# Fitting a helical minibinder to ketosteroid isomerase

This site on a Bacteroidota ketosteroid isomerase mixes aromatic and aliphatic side chains with acidic residues and exposed backbone. A binder has to cover the nonpolar surface while leaving the neighboring polar groups either a partner or access to water. All structures and binding outcomes here are computed predictions, not experimental measurements.

Target sequence: MENQIHNLIKKAYLAFNSRDISTALSTFHENVEWPKAFEGGYVNGHKEIREYWTRQWTEINAIVEPISIIEISKQKYEVKLHQLVKDLQGEILFDGIIKHIFTVKDNLLSRMDIELD

Starting binder, 83 residues: SNGMSAAEMIPDLRRKLDAIENDPGRSLRAQRKARALKRLLQFLKNIFEQFMARAGGDAEKARIDELHRRALRSADAYREGIR

Computed backbone of the complex, before any changes:
């Protein structure tokens, strides 16, 4: 059974994959904590995420395809996903299964943590 | 890579990538590929360090290190192919 948060997560991934930053940010809490997966550390809020993703896309092309979305506890969702990373010439750098853990606040995505499958 | 832990492999591979990225005799394409791979190395480091920090025992730590080393060997193969 899909719910409102399942659809929110799917929307975030579709928007990221199409580089629709505004739509992706509309799924995020204003105080969202997001990892700079390819640099280290976290960014906070919509402005810092926009800056990080824009910079990231000048060096790599990342694609994230959700396989399953499961509520693992109150306000926490586990997403198993296929992560593909290509260089700008289209050669594959990474092709694997990973997990994202989303924390929800006020019916918006407020934090993401990356984990291995 | 022979007998190296993942923690030992990372700085070695980063030095090799820095050499490519900063070599004026290499094409911009090669330098960009090296930079892209450095981003992947940071991605791998971030997720594997989280796993290692949560590991409950030596067997789990050894498994995490082996998975990390496999990913680093694949990255090194990509580096060897940079033209």

In the computational model, the binder lays its second helix across the site, with some support from its third. Each candidate makes one swap in the parent, the best binder up to that point, and the parent changes only where stated.

## 1. F43L

Binder F43, in helix 2, rests against target A37, F38 and F94. Replacing it with leucine is disfavored by the calculation. L43 keeps A37 and F38 and makes a backbone hydrogen bond to A37, but misses F94. The smaller side chain probably spans too little of this nonpolar patch.

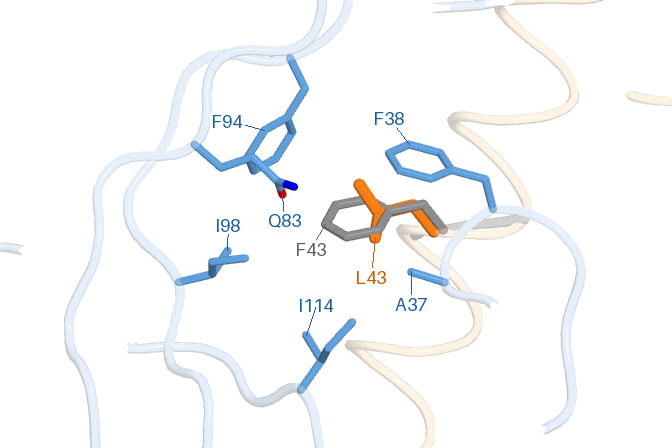
F43L, with the old side chain in gray, the new in orange, and target residues including A37, F38 and F94 in blue. Only one of the repeated predictions is pictured each time, with dashes for its possible hydrogen bonds; the description keeps to bonds found in a majority of the models.

## 2. L40F

One turn earlier, binder L40 lies against target L93 and F94. Phenylalanine here makes a far poorer predicted binder. The model gives no reliable placement, so new contacts cannot be assigned. A rigid ring may not fit the space that leucine occupies.

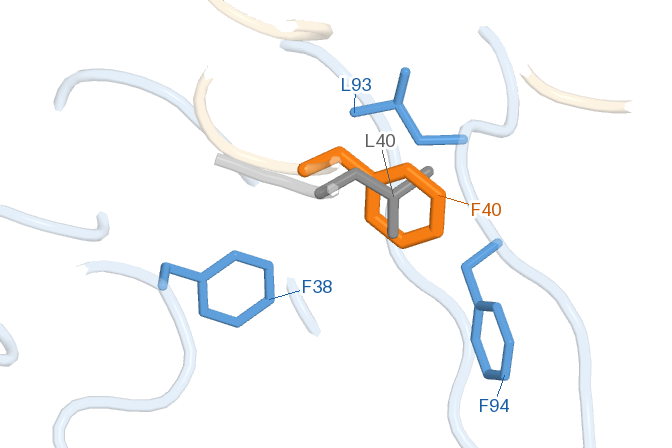
L40F beside target F38, L93 and F94.

## 3. Q50W

Binder Q50, in helix 2, only grazes target I114. The swap to tryptophan is predicted to destabilize the complex. W50 leans on target E115, while binder R54 loses its salt bridge to that residue and binder F48 leaves target L116. The bulky indole may displace more useful contact than it adds.

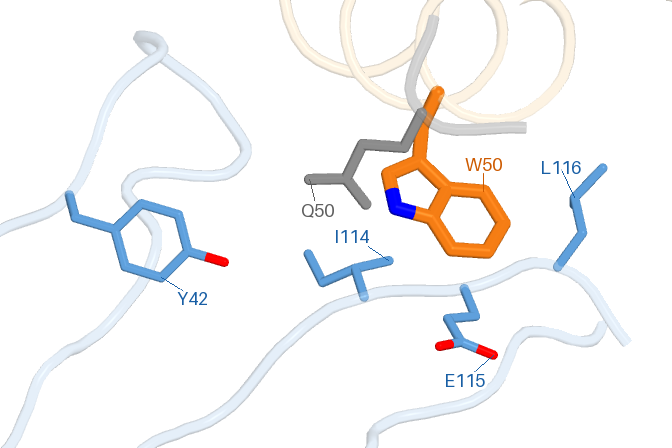
Q50W with target Y42, I114, E115 and L116.

## 4. F51Q

Binder F51, late in helix 2, sits against target E115 and L116. Glutamine is expected to enhance affinity, and this candidate becomes the parent. Q51 still touches E115 and now hydrogen bonds to the L116 backbone, suggesting that an amide suits this exposed strand better than a ring does.

The surrounding fit also shifts. Binder L37, F43 and I47 gain contact with target L93, I114 and E115, respectively, while binder R29, F43 and F48 lose their packing against target Q89, F94 and L116.

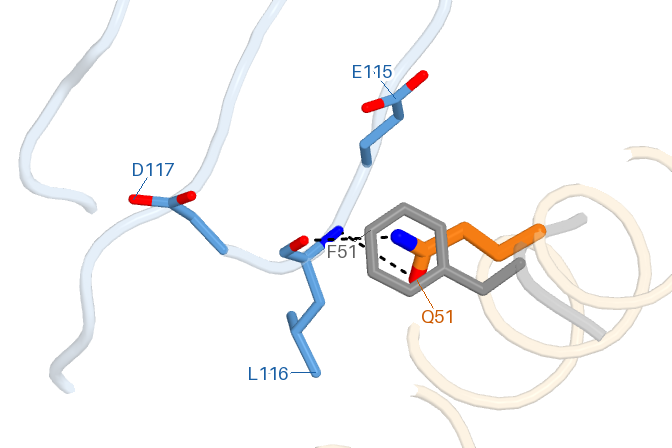
F51Q alongside target E115, L116 and D117.

## 5. I47V

Binder I47, in helix 2, spans target I114, E115 and L116. Shortening it to valine leaves predicted binding about the same. V47 holds I114 and E115 but no longer reaches L116, which suggests that isoleucine's extra carbon contributes little.

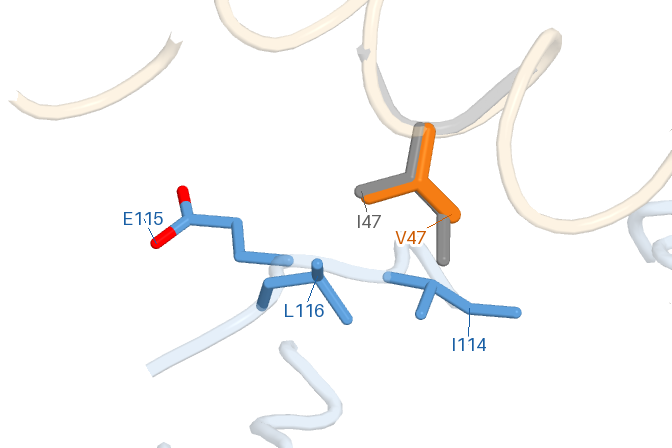
I47V facing target I114, E115 and L116.

## 6. Y78I

In helix 3, binder Y78 hydrogen bonds to target D87 and touches L93. The calculation favors isoleucine, which joins F51Q in the parent. I78 retains L93 without the hydrogen bond. Binder K33 loses its salt bridge to target D87 and settles against E91, while binder R54 comes near the like-charged target R111.

These contacts do not readily explain the gain. A compact nonpolar group may simply fit beside L93 more easily than tyrosine.

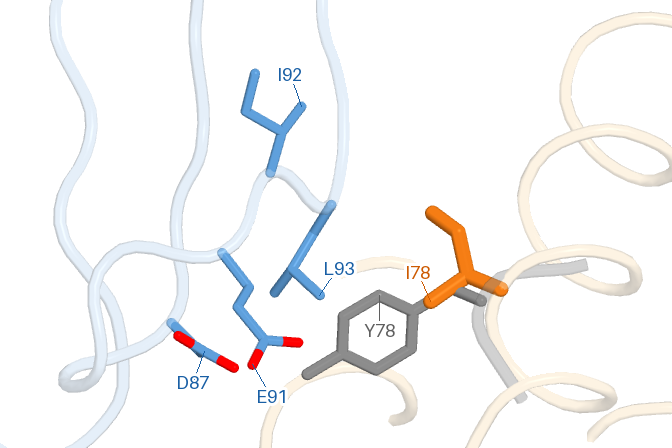
Y78I near target D87, E91, I92 and L93.

## 7. I47T

Binder I47, still contacting target I114, E115 and L116, becomes threonine. The predicted effect is positive, so the parent now carries F51Q + Y78I + I47T. T47 touches I114 and E115, and binder F43 gains target I98.

Valine has a similar shape and makes the same contacts without benefit, although in an earlier parent. Threonine's hydroxyl may better suit the partly polar strand, but no hydrogen bond to the target appears.

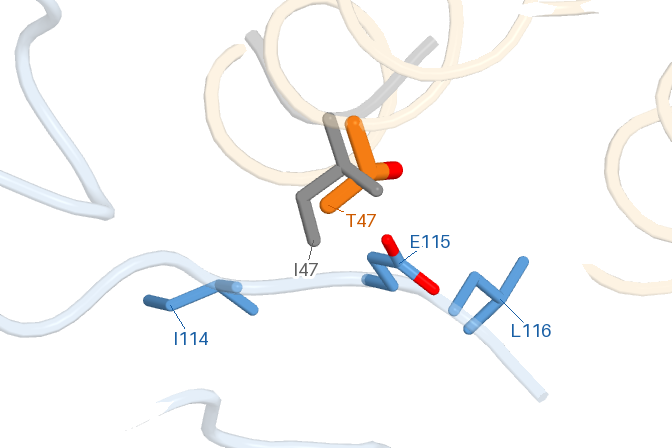
I47T next to target I114, E115 and L116.

## 8. F43I

Binder F43 now reaches target A37, F38, Q83, I98 and I114. Isoleucine is strongly disfavored by the calculation. I43 retains only the loop residues A37 and F38. As with leucine, the likely problem is reach: the ring can link that loop to the target's strands, and the shorter aliphatic groups cannot.

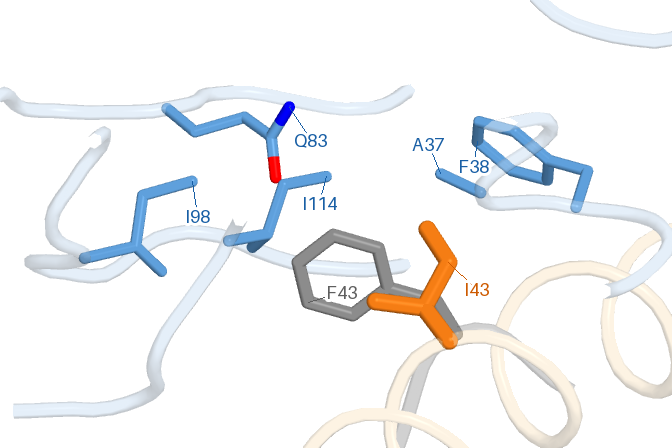
F43I among target A37, F38, Q83, I98 and I114.

## 9. Q42R

Binder Q42, in helix 2, lies along target F38 and E39. With arginine, predicted affinity is essentially unchanged. R42 touches the same residues and forms no salt bridge with E39, so the added charge apparently goes unused.

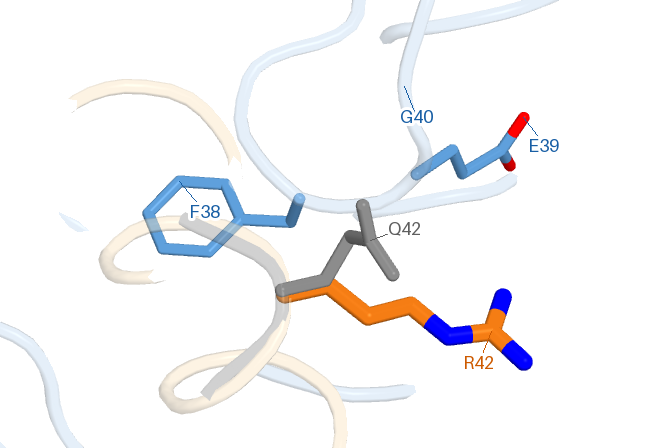
Q42R beside target F38, E39 and G40.

## 10. L40R

Arginine replaces binder L40, which covers target L93 and F94. The swap is expected to reduce affinity. R40 keeps F94 and hydrogen bonds to the L93 backbone instead of packing against that residue. Nearby contacts reshuffle: binder R32 gains a salt bridge to target E91, while binder R29 loses both E91 and Q89. Together with L40F, this suggests a space suited to a medium-sized aliphatic group.

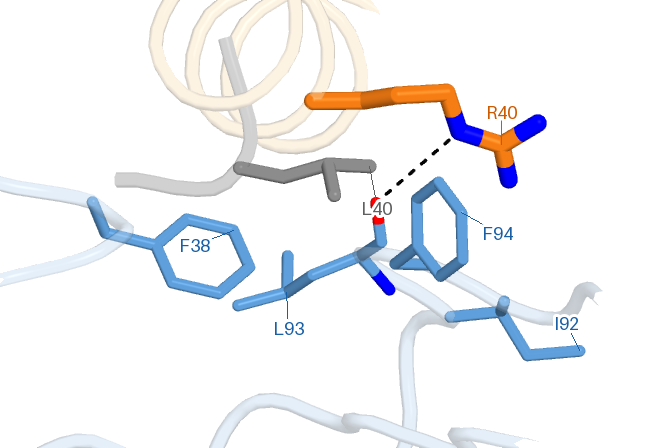
L40R with target F38, I92, L93 and F94.

## 11. R29K

In this parent, binder R29, early in helix 2, touches target Q89 and forms a salt bridge with E91. The predicted effect of lysine is neutral. K29 merely brushes E91, implying that these peripheral contacts contribute little, perhaps because water competes for them.

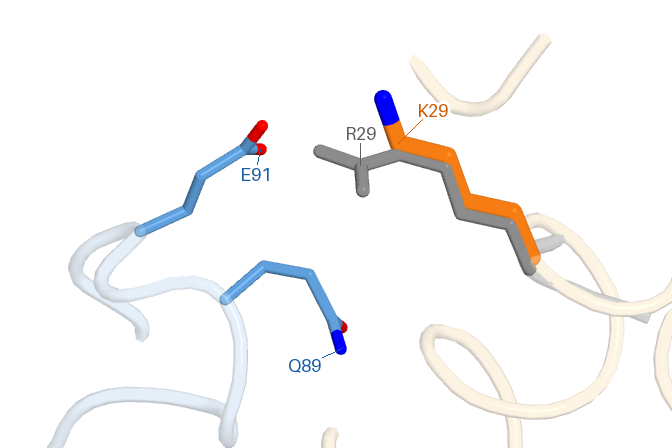
R29K near target Q89 and E91.

## 12. R39K

Binder R39, in helix 2, rests on target F38 and E59 and pairs with the latter's charge. Lysine is about as good in the calculation. K39 keeps both packing contacts without the salt bridge, so the long hydrocarbon stem may matter more than the ion pair.

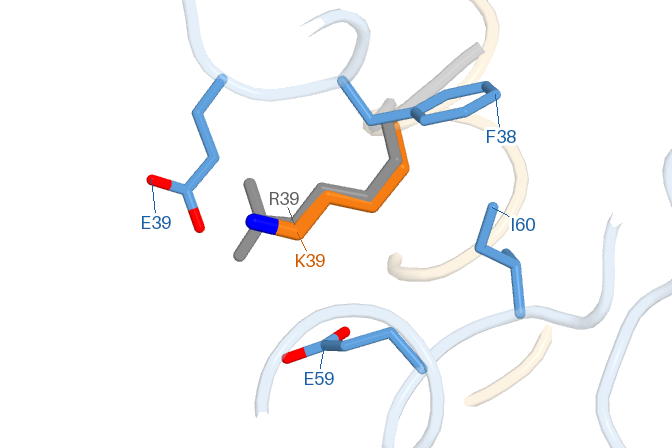
R39K among target F38, E39, E59 and I60.

## 13. Q50H

Binder Q50 now skims target Y42, D113 and I114. Swapping in histidine makes little difference to predicted stability. H50 lies just as loosely beside target D113, I114 and E115. This position seems to tolerate a small polar ring more readily than bulky tryptophan.

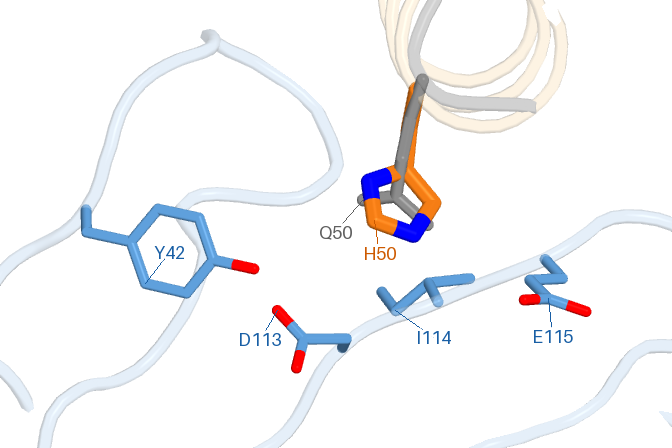
Q50H with target Y42, D113, I114 and E115.

## 14. I78S

Binder I78, which touches target L93, becomes serine. This is predicted to destabilize the complex greatly. S78 makes no persistent target contact, and binder F43 loses target Q83, although binder K33 picks up L93. Tyrosine and isoleucine both reach L93, so serine probably lacks the nonpolar bulk needed here.

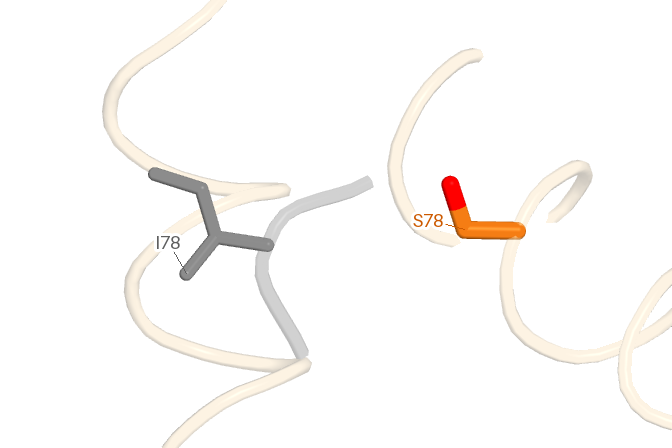
I78S, with the parent overlaid on the new pose and no target residue near enough to draw.

## 15. A71V

Binder A71, in helix 3, has only a glancing contact with target L116. Valine is neither favored nor disfavored by the calculation. V71 reaches target F94, but this added contact apparently brings no net benefit.

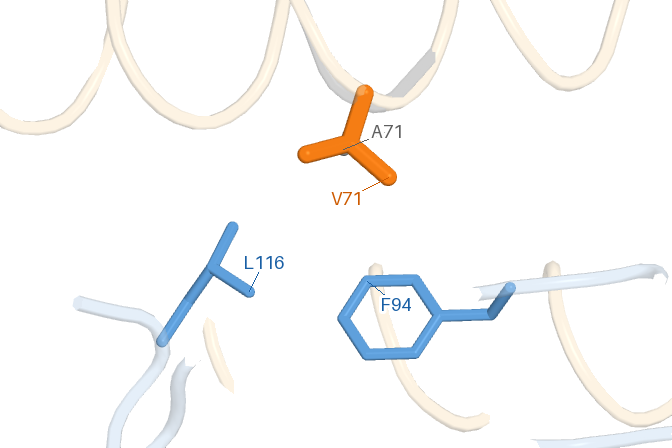
A71V near target F94 and L116.

## 16. A36M

Binder A36, in helix 2, lightly touches target E59, I60, D87 and L93. Methionine is expected to reduce affinity sharply. M36 presses against L93 and binder F43 regains target F94, but binder R29 and K33 lose their packing against target Q89 and E91, and binder R35 loses its salt bridge to target E59. The longer side chain may wedge this end of the helix away.

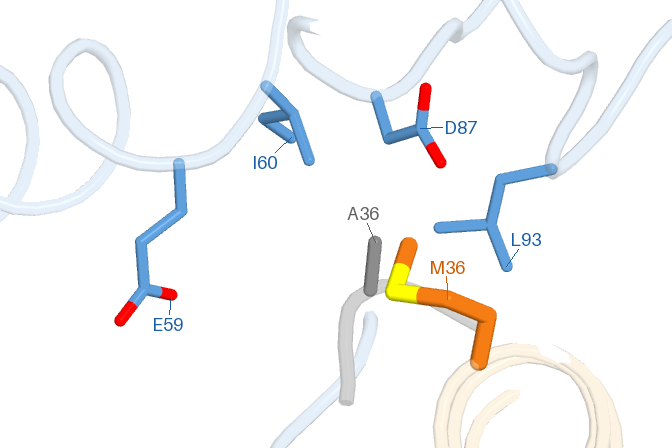
A36M among target E59, I60, D87 and L93.

## 17. N46E

Binder N46, in helix 2, hydrogen bonds to the backbone of target A37. Glutamate gives a comparable predicted binder. E46 gives up that bond and lies against target G40, while binder F43 loses target Q83. Either the hydrogen bond is worth little or the new packing offsets it.

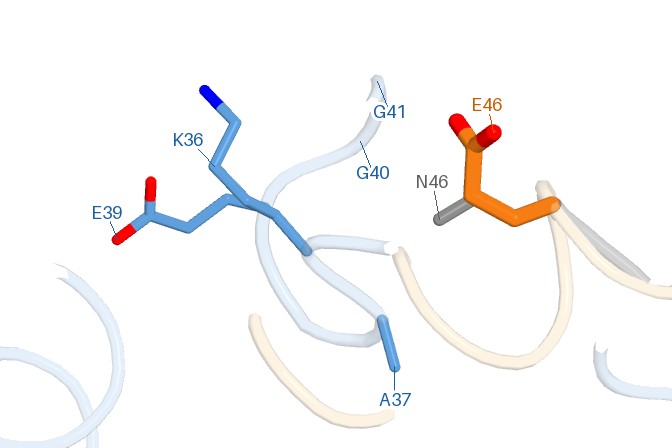
N46E beside target K36, A37, E39, G40 and G41.

## The resulting design and what the site asks for

The best design is I47T + F51Q + Y78I, a far better predicted binder than the start, with a confidently modelled interface.

Final sequence: SNGMSAAEMIPDLRRKLDAIENDPGRSLRAQRKARALKRLLQFLKNTFEQQMARAGGDAEKARIDELHRRALRSADAIREGIR

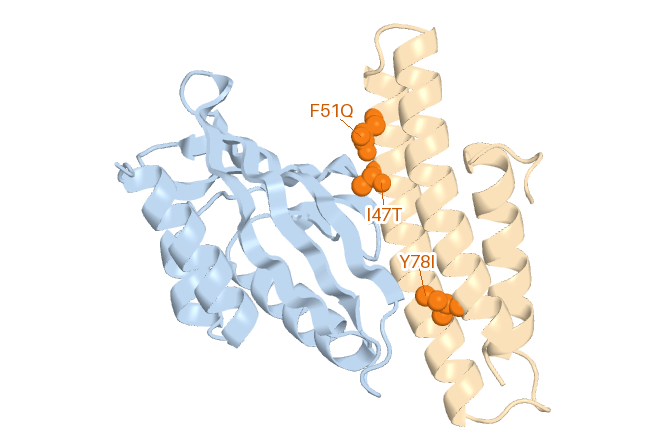
The final complex, with the target in pale blue, the binder in pale orange and the side chains that differ from the start as orange spheres.

The predictions favor a closely fitted nonpolar center. Binder position 43 does best with phenylalanine, linking target A37 and F38 to Q83, I98 and I114. Position 40 suits leucine against target L93 and F94, and position 78 suits isoleucine beside L93. Along the target strand from I114 to L116, the preference turns to neutral polar groups: threonine at binder position 47, and glutamine at 51 to bond with the backbone.

Basic binder residues face target E59, E91 and E115, but the calculations tolerate lysine at 29 and 39 and give no reward for added charge at 42 or 46. They argue against replacing the ring at 43 with an aliphatic group, placing a ring or positive charge at 40, or shrinking 78 to serine. They also favor keeping 36 small and 50 free of a large aromatic, since added bulk at either position appears to cost contacts elsewhere.